User: The target is bacterial 2-amino-4-hydroxy-6-hydroxymethyldihydropteridine diphosphokinase.

Target sequence: MAILSLSLGSNIDVDINIHSAVTALQEKFSDLRCSSVYESEAIGFVGDKFLNLVAVTNCEADLQYIVDYLKALEDALGRDRSQPRFSARPIDIDILAYGEVSGSACGISLPRAEITQNAFVLRPLAELLPDSVHCPDGLTYAELWENFDQSSQKLWRIDLDRQQRLTNSS

Starting minibinder: MKRKIEFINLPNTYKDDPELVEKLKKMSDKELKEFFSDIIEEIVGEDFELAKVLILPDENGNYKAFFNFVREKEEQ

Folding the sequences together gives this model.
């Protein structure tokens, strides 16, 4: 039994695609916990809002099984509305960490480097697992977030059903 | 008019039928909506639209279909 941490991101039909992904993940992992949804400024892609969240669950499955399942979910969500082929992915689901797995395994590298690089990963991860340690640094996610240059990457909490930015008090 | 979307997921399990599963995997969202609309309209009622169908494997070698329905409501 290990903690599986996932990053979810979308900029296409985000209310539908994020809810669909989360619902499928909740059916698969009954103890799934989700962070707030966050909007970030577009990075390398002008004009579109990116929405992100983190989900965590306890998991016993092999890493390869998890990789294959998440690929199937991304593929199912990536159907072209006008054609029966894959042309775009409306959601990205990345494994951030799986227990103490370290290094390259199953075609991915864990823990994921973006944990310390991207506010849209670190902030929601610190929201859910503030006291968990990021093994490469020996710091908790809360400590990493406090040390992060937060002004360098602007980020807002979102009410997904209304697509509206929230204050910190909400 | 602003919308508030309600989601209803109705997971359904298909037996291990590789031909049907492959057919469903190749369908567009529009084709899936048409394929399933007659089967599930009576379950959820006419207020809802089918937004997404997800065809996902389960741990037993079967496939589950997840039906995301949305209903728009005016915000108060």
């Amino acid at each position: 039994m290990a903690i599986l941490s996932l990053s979810l991101g979308s900029n296409i039909d985000v209310d539908i695609n994020i809810h669909s992904a989360v619902t499928a993940l909740q059916e698969k992992f009954s103890d799934l916990r989700c962070s707030s949804v966050y909007e970030s400024e577009a990075i390398g892609f002008v004009g579109d809002k990116f929405l992100n969240l983190v989900a965590v669950t306890n998991c016993e499955a092999d890493l390869q099984y998890i990789v294959d399942y998440l690929k199937a979910l991304e593929d199912a969500l990536g159907r072209d509305r006008s054609q029966p082929r894959f042309s775009a992915r409306p959601i990205d689901i990345d494994i951030l960490a799986y227990g103490e797995v370290s290094g390259s395994a199953c075609g991915i590298s864990l823990p994921r480097a973006e944990i310390t690089q991207n506010a849209f990963v670190l902030r929601p991860l610190a929201e859910l697992l503030p006291d968990s340690v990021h093994c490469p640094d020996g710091l908790t996610y809360a400590e990493l977030w406090e040390n992060f240059d937060q002004s360098s990457q602007k980020l807002w909490r979102i009410d997904l059903d209304r697509q509206q930015r929230l204050t910190n008090s909400s | 008019m602003k919308r508030k979307i309600e989601f209803i997921n109705l997971p359904n399990t298909y037996k291990d039928d590789p031909e049907l599963v492959e057919k469903l995997k190749k369908m567009s969202d529009k084709e899936l909506k048409e394929f399933f609309s007659d089967i599930i309209e009576e379950i959820v009622g006419e207020d809802f639209e089918l937004a997404k169908v997800l065809i996902l494997p389960d741990e037993n070698g079967n496939y589950k279909a997840f039906f995301n329905f949305v209903r728009e409501k005016e915000e108060q």

Advisor: All structures and binding outcomes here are computed predictions, not assay results.

User: In the first trial, what is N68M+E75W likely to do to binding?

Advisor: Likely nothing, so the starting design remains the current lead. On the binder's third strand, M68 still rests against the target's S20 but cannot keep asparagine's hydrogen bond. In the tail, W75 gives up a salt bridge to target R162. New contacts elsewhere may compensate.

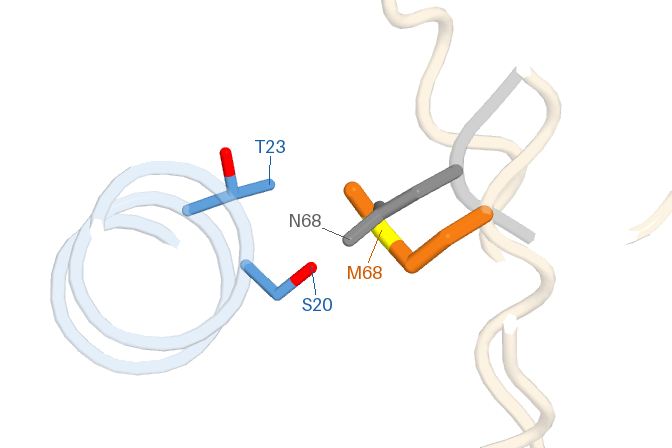
N68M beside target S20 and T23, with the old side chain gray, the new one orange and target residues blue. These views use one predicted model apiece and draw its polar contacts as dashes; only those that persist from model to model count as bonds in the text.

User: Is binding impaired by K30L+L54F?

Advisor: No, it's predicted to be preserved, and the lead stays. Position 30 has no steady target contact either way. L54, on the binder's second strand, lies against target S20, A76 and L77, and the larger phenylalanine also reaches A24 and L73. The pose shifts and other contacts are lost, so the patch seems to accept an aromatic ring without rewarding it.

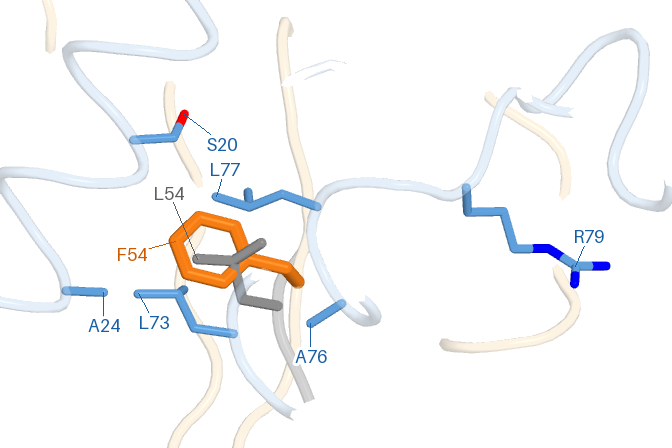
L54F with target S20, A24, L73, A76 and L77.

User: Does L54T render the binder less effective at binding the target?

Advisor: Yes, less effective in the prediction, with no reliable placement on the target. Threonine is shorter and more polar than leucine, so it probably covers the nonpolar patch at target A76 and L77 poorly.

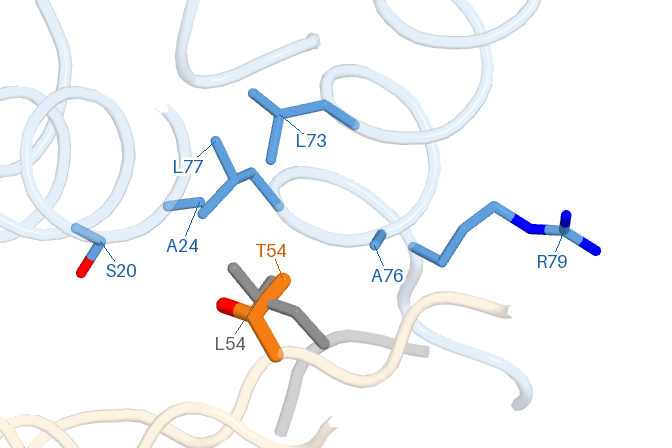
L54T with target S20, A24, L73, A76 and L77.

User: Is the F66K+E75D variant an improvement or a regression over the current lead?

Advisor: A predicted regression, with an uncertain binding arrangement. The binder loses the third-strand ring that lay against target E27, and the acid that paired with target R162 is shortened. Lysine might seem a good match for E27, but this pair shows no benefit, and neither mutation can be blamed alone.

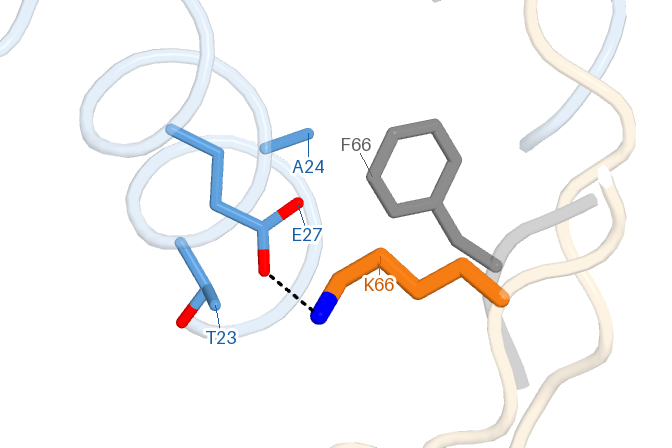
F66K with target T23, A24 and E27.

User: State whether S28D is favourable or unfavourable for binding.

Advisor: Neither; it looks neutral in the prediction and isn't kept. This binder loop position makes no lasting target contact as serine or aspartate.

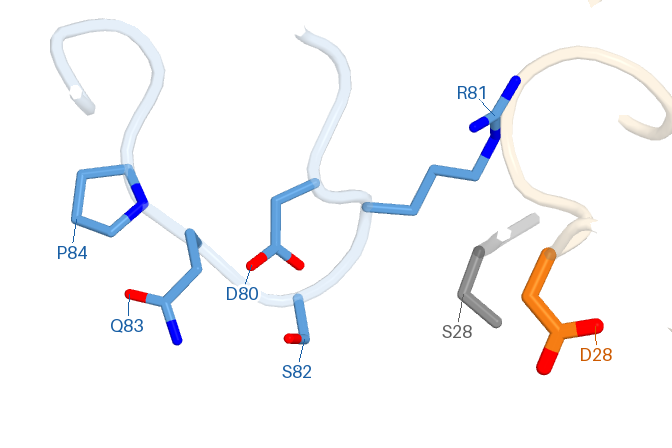
S28D with the target stretch from D80 to P84.

User: Is the A51Q+L54N+I55W+N68F variant a stronger or weaker binder than the current lead?

Advisor: Far weaker, by prediction, and it finds no dependable pose. In the lead, A51 meets target I16, L54 covers the nonpolar patch, I55 grazes target A76 and N68 hydrogen-bonds to target S20. A polar residue at 54 echoes the L54T setback, but any of these mutations could contribute.

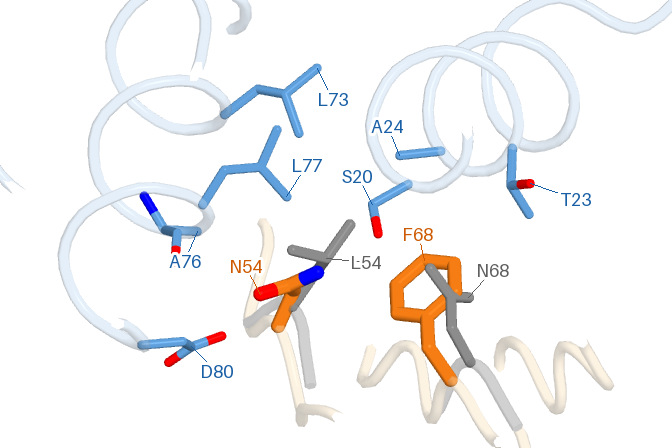
L54N and N68F with target S20, T23, A24, L73, A76 and L77.

User: What's P11I likely to do to binding?

Advisor: Likely enhance it, and this becomes the current lead. P11, in the binder's first strand, only brushes target E27. I11 sits against it and forms backbone hydrogen bonds with target T167 and S169, while binder F7 pairs with target Q163. Proline lacks a backbone NH, so replacing it with a strand-friendly residue plausibly lets the two strands zip together. Binder E75 loses its salt bridge to target R162, yet the design still gains.

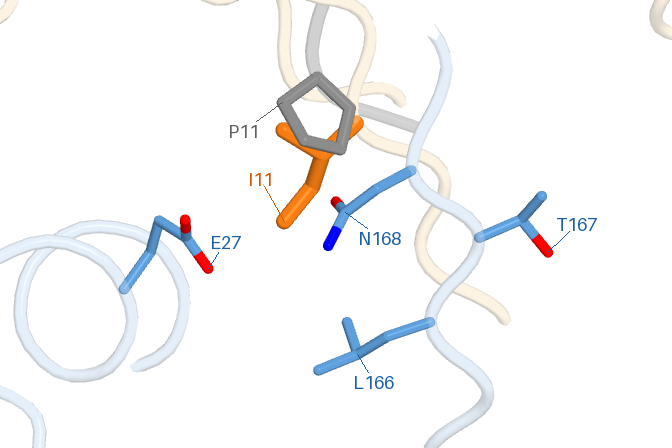
P11I with target E27, L166, T167 and N168.

User: Is binding impaired by F7H+F66E?

Advisor: Yes, the prediction has it severely impaired. H7 keeps its contact with target H19 and its backbone bond to Q163, but loses R162. E66 replaces a ring lying over target A24 and E27, touching T23 and bonding to the A24 backbone instead. An acid near E27 may be repelled, though this trial doesn't separate the mutations.

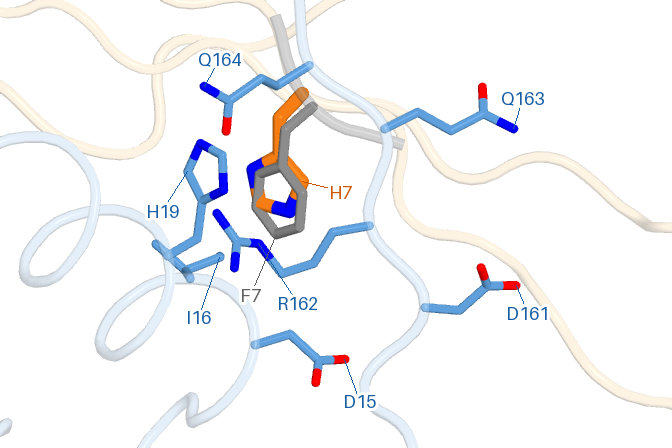
F7H with target I16, H19, R162 and Q163.

User: Does I5L+N9S+F36H+I43E render the binder less effective?

Advisor: No, it's predicted to be more effective, and all four carry into the new lead. In the first strand, L5 keeps the contact with target D15. The smaller S9 retains hydrogen bonds to target H19 and the R165 backbone while letting go of T23 and L166, and binder F66 now reaches T23. In the second helix, position 36 stays off the interface and E43 comes lightly against target R165 and T167. No single mutation can take the credit.

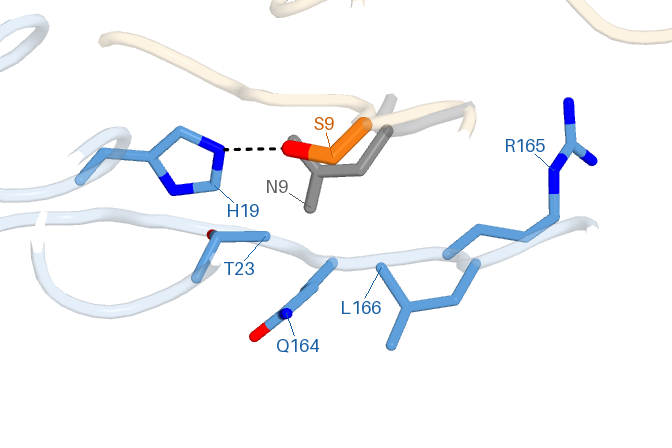
N9S with target H19, T23, R165 and L166.

User: Is L5M+E6I+K15L+E75Y an improvement or a regression over the current lead?

Advisor: A computed regression. M5 has only a glancing hold on target D15, I6 moves from near target Q163 onto D161, and L15 and Y75 make no steady contact. Binder F7 now pairs with target D161 rather than Q163, and binder S9 pairs with Q163. The strand appears to slip by two residues, which may outweigh removing E75's negative charge from beside target D161.

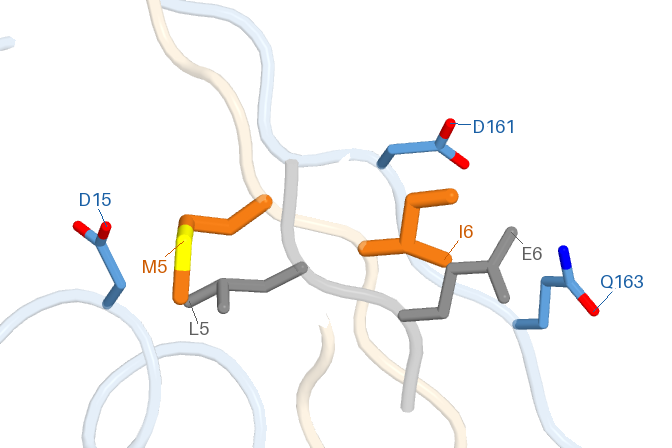
L5M and E6I with target D15, D161 and Q163.

User: State whether K4R+S9E+P57V+F66M is favourable or unfavourable for binding.

Advisor: Strongly unfavourable in the prediction, with no trustworthy pose. In the lead, K4 meets target D161, S9 bonds to H19, P57 skims Y69 and A72, and F66 covers T23, A24 and E27. Glutamate may crowd position 9, and the ring at 66 is gone again, but the cause can't be isolated.

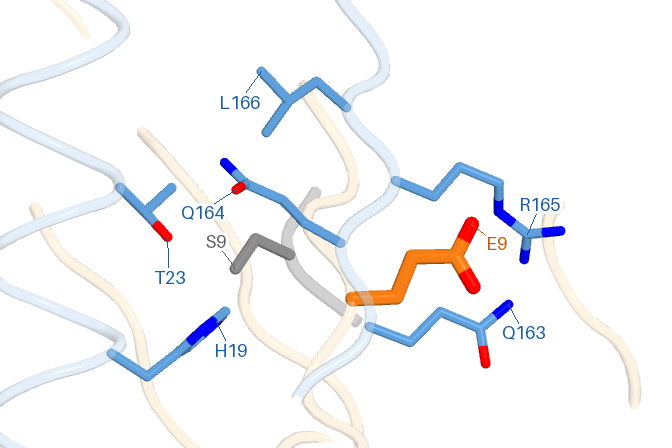
S9E, laid onto the earlier design's pose, with target H19, T23, R165 and L166.

User: Is the N12I+K73V variant a stronger or weaker binder than the current lead?

Advisor: Stronger, as modelled, so it takes over as the lead. I12 trades asparagine's hydrogen bond to target S169 for a faint touch, and position 73 has no steady contact either way. Elsewhere, binder K4 gains target R162 and Q163, and binder L56 regains target Y69. The mutated residues' contacts don't explain the gain, though both new side chains favour strands and might steady the sheet.

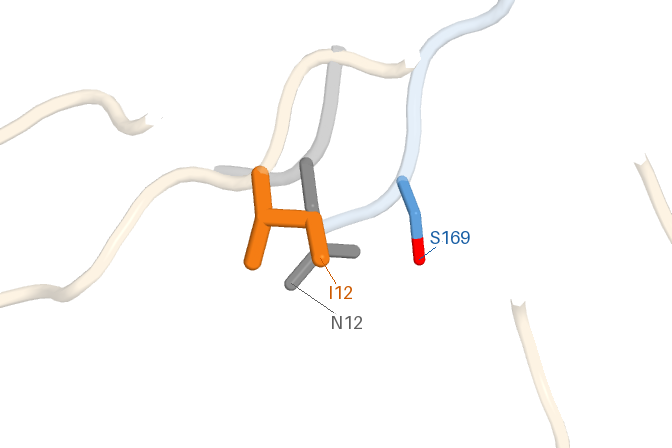
N12I with target S169.

User: What's I8Q likely to do to binding?

Advisor: Likely nothing, and I8 stays. Glutamine leans on target R165 as isoleucine does, so this first-strand position doesn't seem to need a hydrophobic residue.

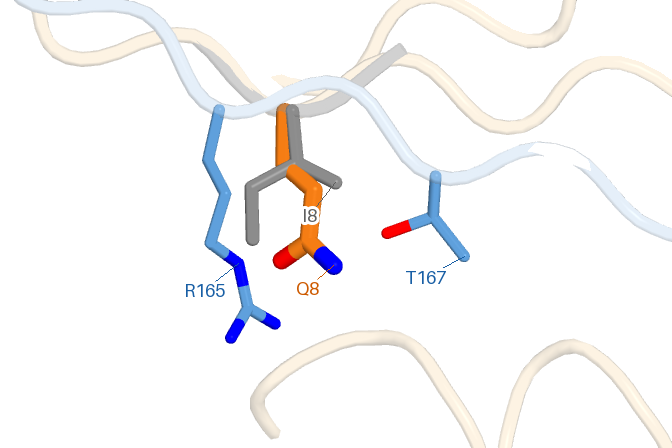
I8Q with target R165 and T167.

User: Is binding impaired by I8T?

Advisor: No, it's expected to be preserved, and the lead is unchanged. Threonine swaps the packing against target R165 for a hydrogen bond to its backbone, apparently an even exchange.

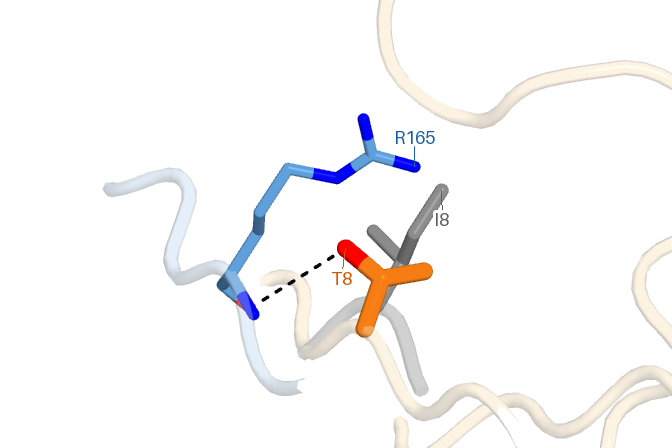
I8T with target R165.

User: Does I11K render the binder less effective?

Advisor: Yes, less effective by prediction. Lysine keeps the backbone bonds to target T167 and S169, and even adds a salt bridge to E27 and a hydrogen bond to N168. However, binder K4, E43 and L56 lose contacts. The new polar bonds may not repay the cost of shedding water, and branched isoleucine may hold the strand better.

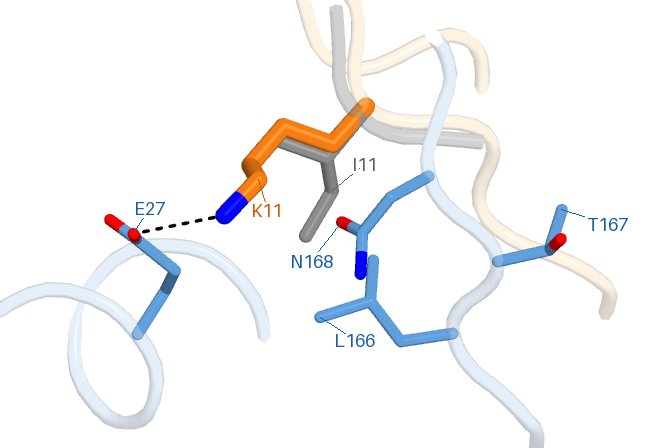
I11K with target E27, L166, T167 and N168.

User: Is F7H alone an improvement or a regression over the current lead?

Advisor: Neither; it's predicted to perform on par, and F7 stays. Histidine still meets target I16 and H19 and adds a hydrogen bond to D15, but loses R162, Q164 and the backbone bonds to Q163 and R165. This points to F66E as the likelier culprit in the earlier pair, although the lead has changed since.

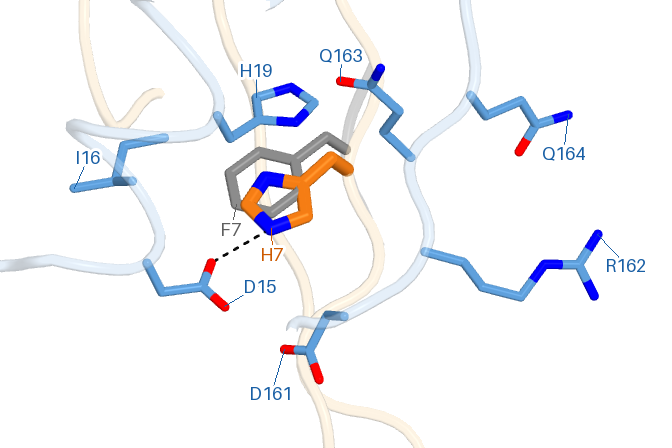
F7H with target D15, I16, H19, R162, Q163 and Q164.

User: State whether E6F is favourable or unfavourable for binding.

Advisor: Neither; the prediction looks neutral, so it isn't adopted. Both side chains lie against target Q163, suggesting that neither charge nor a ring matters much at this first-strand position.

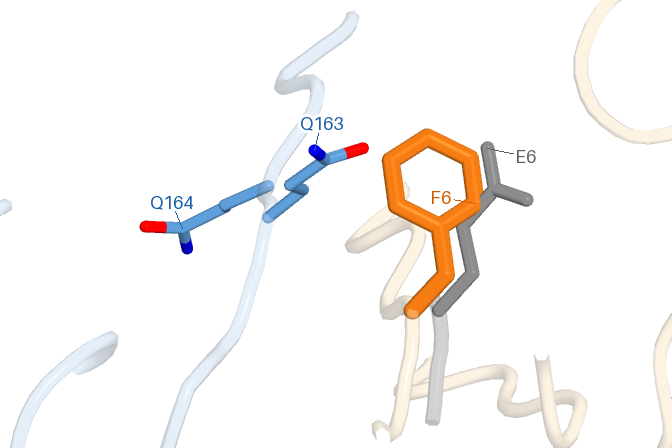
E6F with target Q163 and Q164.

User: Is the L32F+P57H variant a stronger or weaker binder than the current lead?

Advisor: Predicted to be weaker. F32, in the second helix, makes fuller contact with target R81 than leucine does, but H57 loses proline's contact with target A72. Binder K4 and L5 also loosen from the target's strand. Either mutation could be responsible.

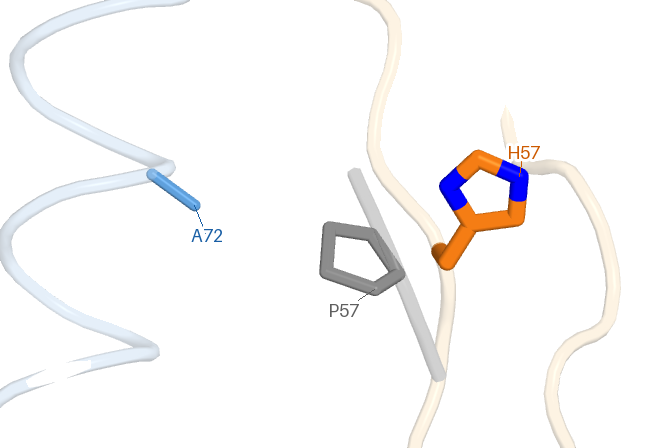
P57H with target A72.

User: Which design is best overall?

Advisor: The one carrying I5L+N9S+P11I+N12I+F36H+I43E+K73V. It is predicted to bind far better than the start, with a confidently modelled interface.

Final sequence: MKRKLEFISLIITYKDDPELVEKLKKMSDKELKEFHSDIIEEEVGEDFELAKVLILPDENGNYKAFFNFVREVEEQ

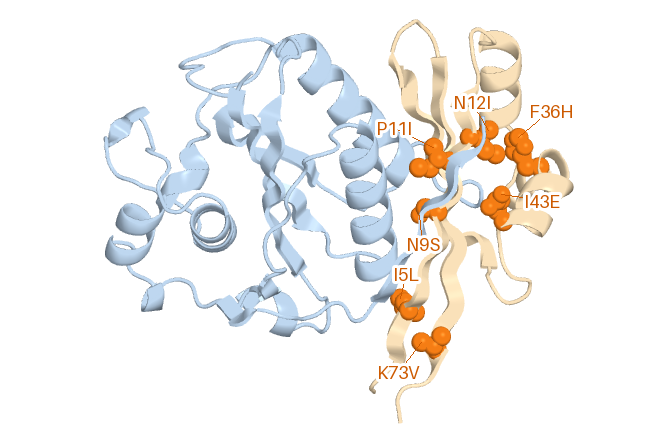
The final complex, with the target pale blue, the binder pale orange and side chains that differ from the start as orange spheres.

User: What does this target want from a binder?

Advisor: The predictions favour a strand that pairs with the target's D161 to S169, here through the backbones of binder L5, F7, S9, I11 and T13. Position 11 does best with isoleucine, ahead of proline or lysine. Position 9 suits a small polar residue that bonds to target H19. Position 7 accepts phenylalanine or histidine against target I16 and H19, while 6 and 8 are tolerant.

Against the target's helices, the predictions favour a sizeable hydrophobic residue at binder 54, over target A76 and L77. The best design also keeps L56 against target Y69, A72 and L73, P57 against A72, K64 paired with E27, and F66 over T23, A24 and E27. Avoid small polar residues at 54 and mutations that shift the strand pairing. Be wary of replacing F66 or P57, though those changes only appear in combinations, and don't assume that an extra salt bridge will improve predicted binding.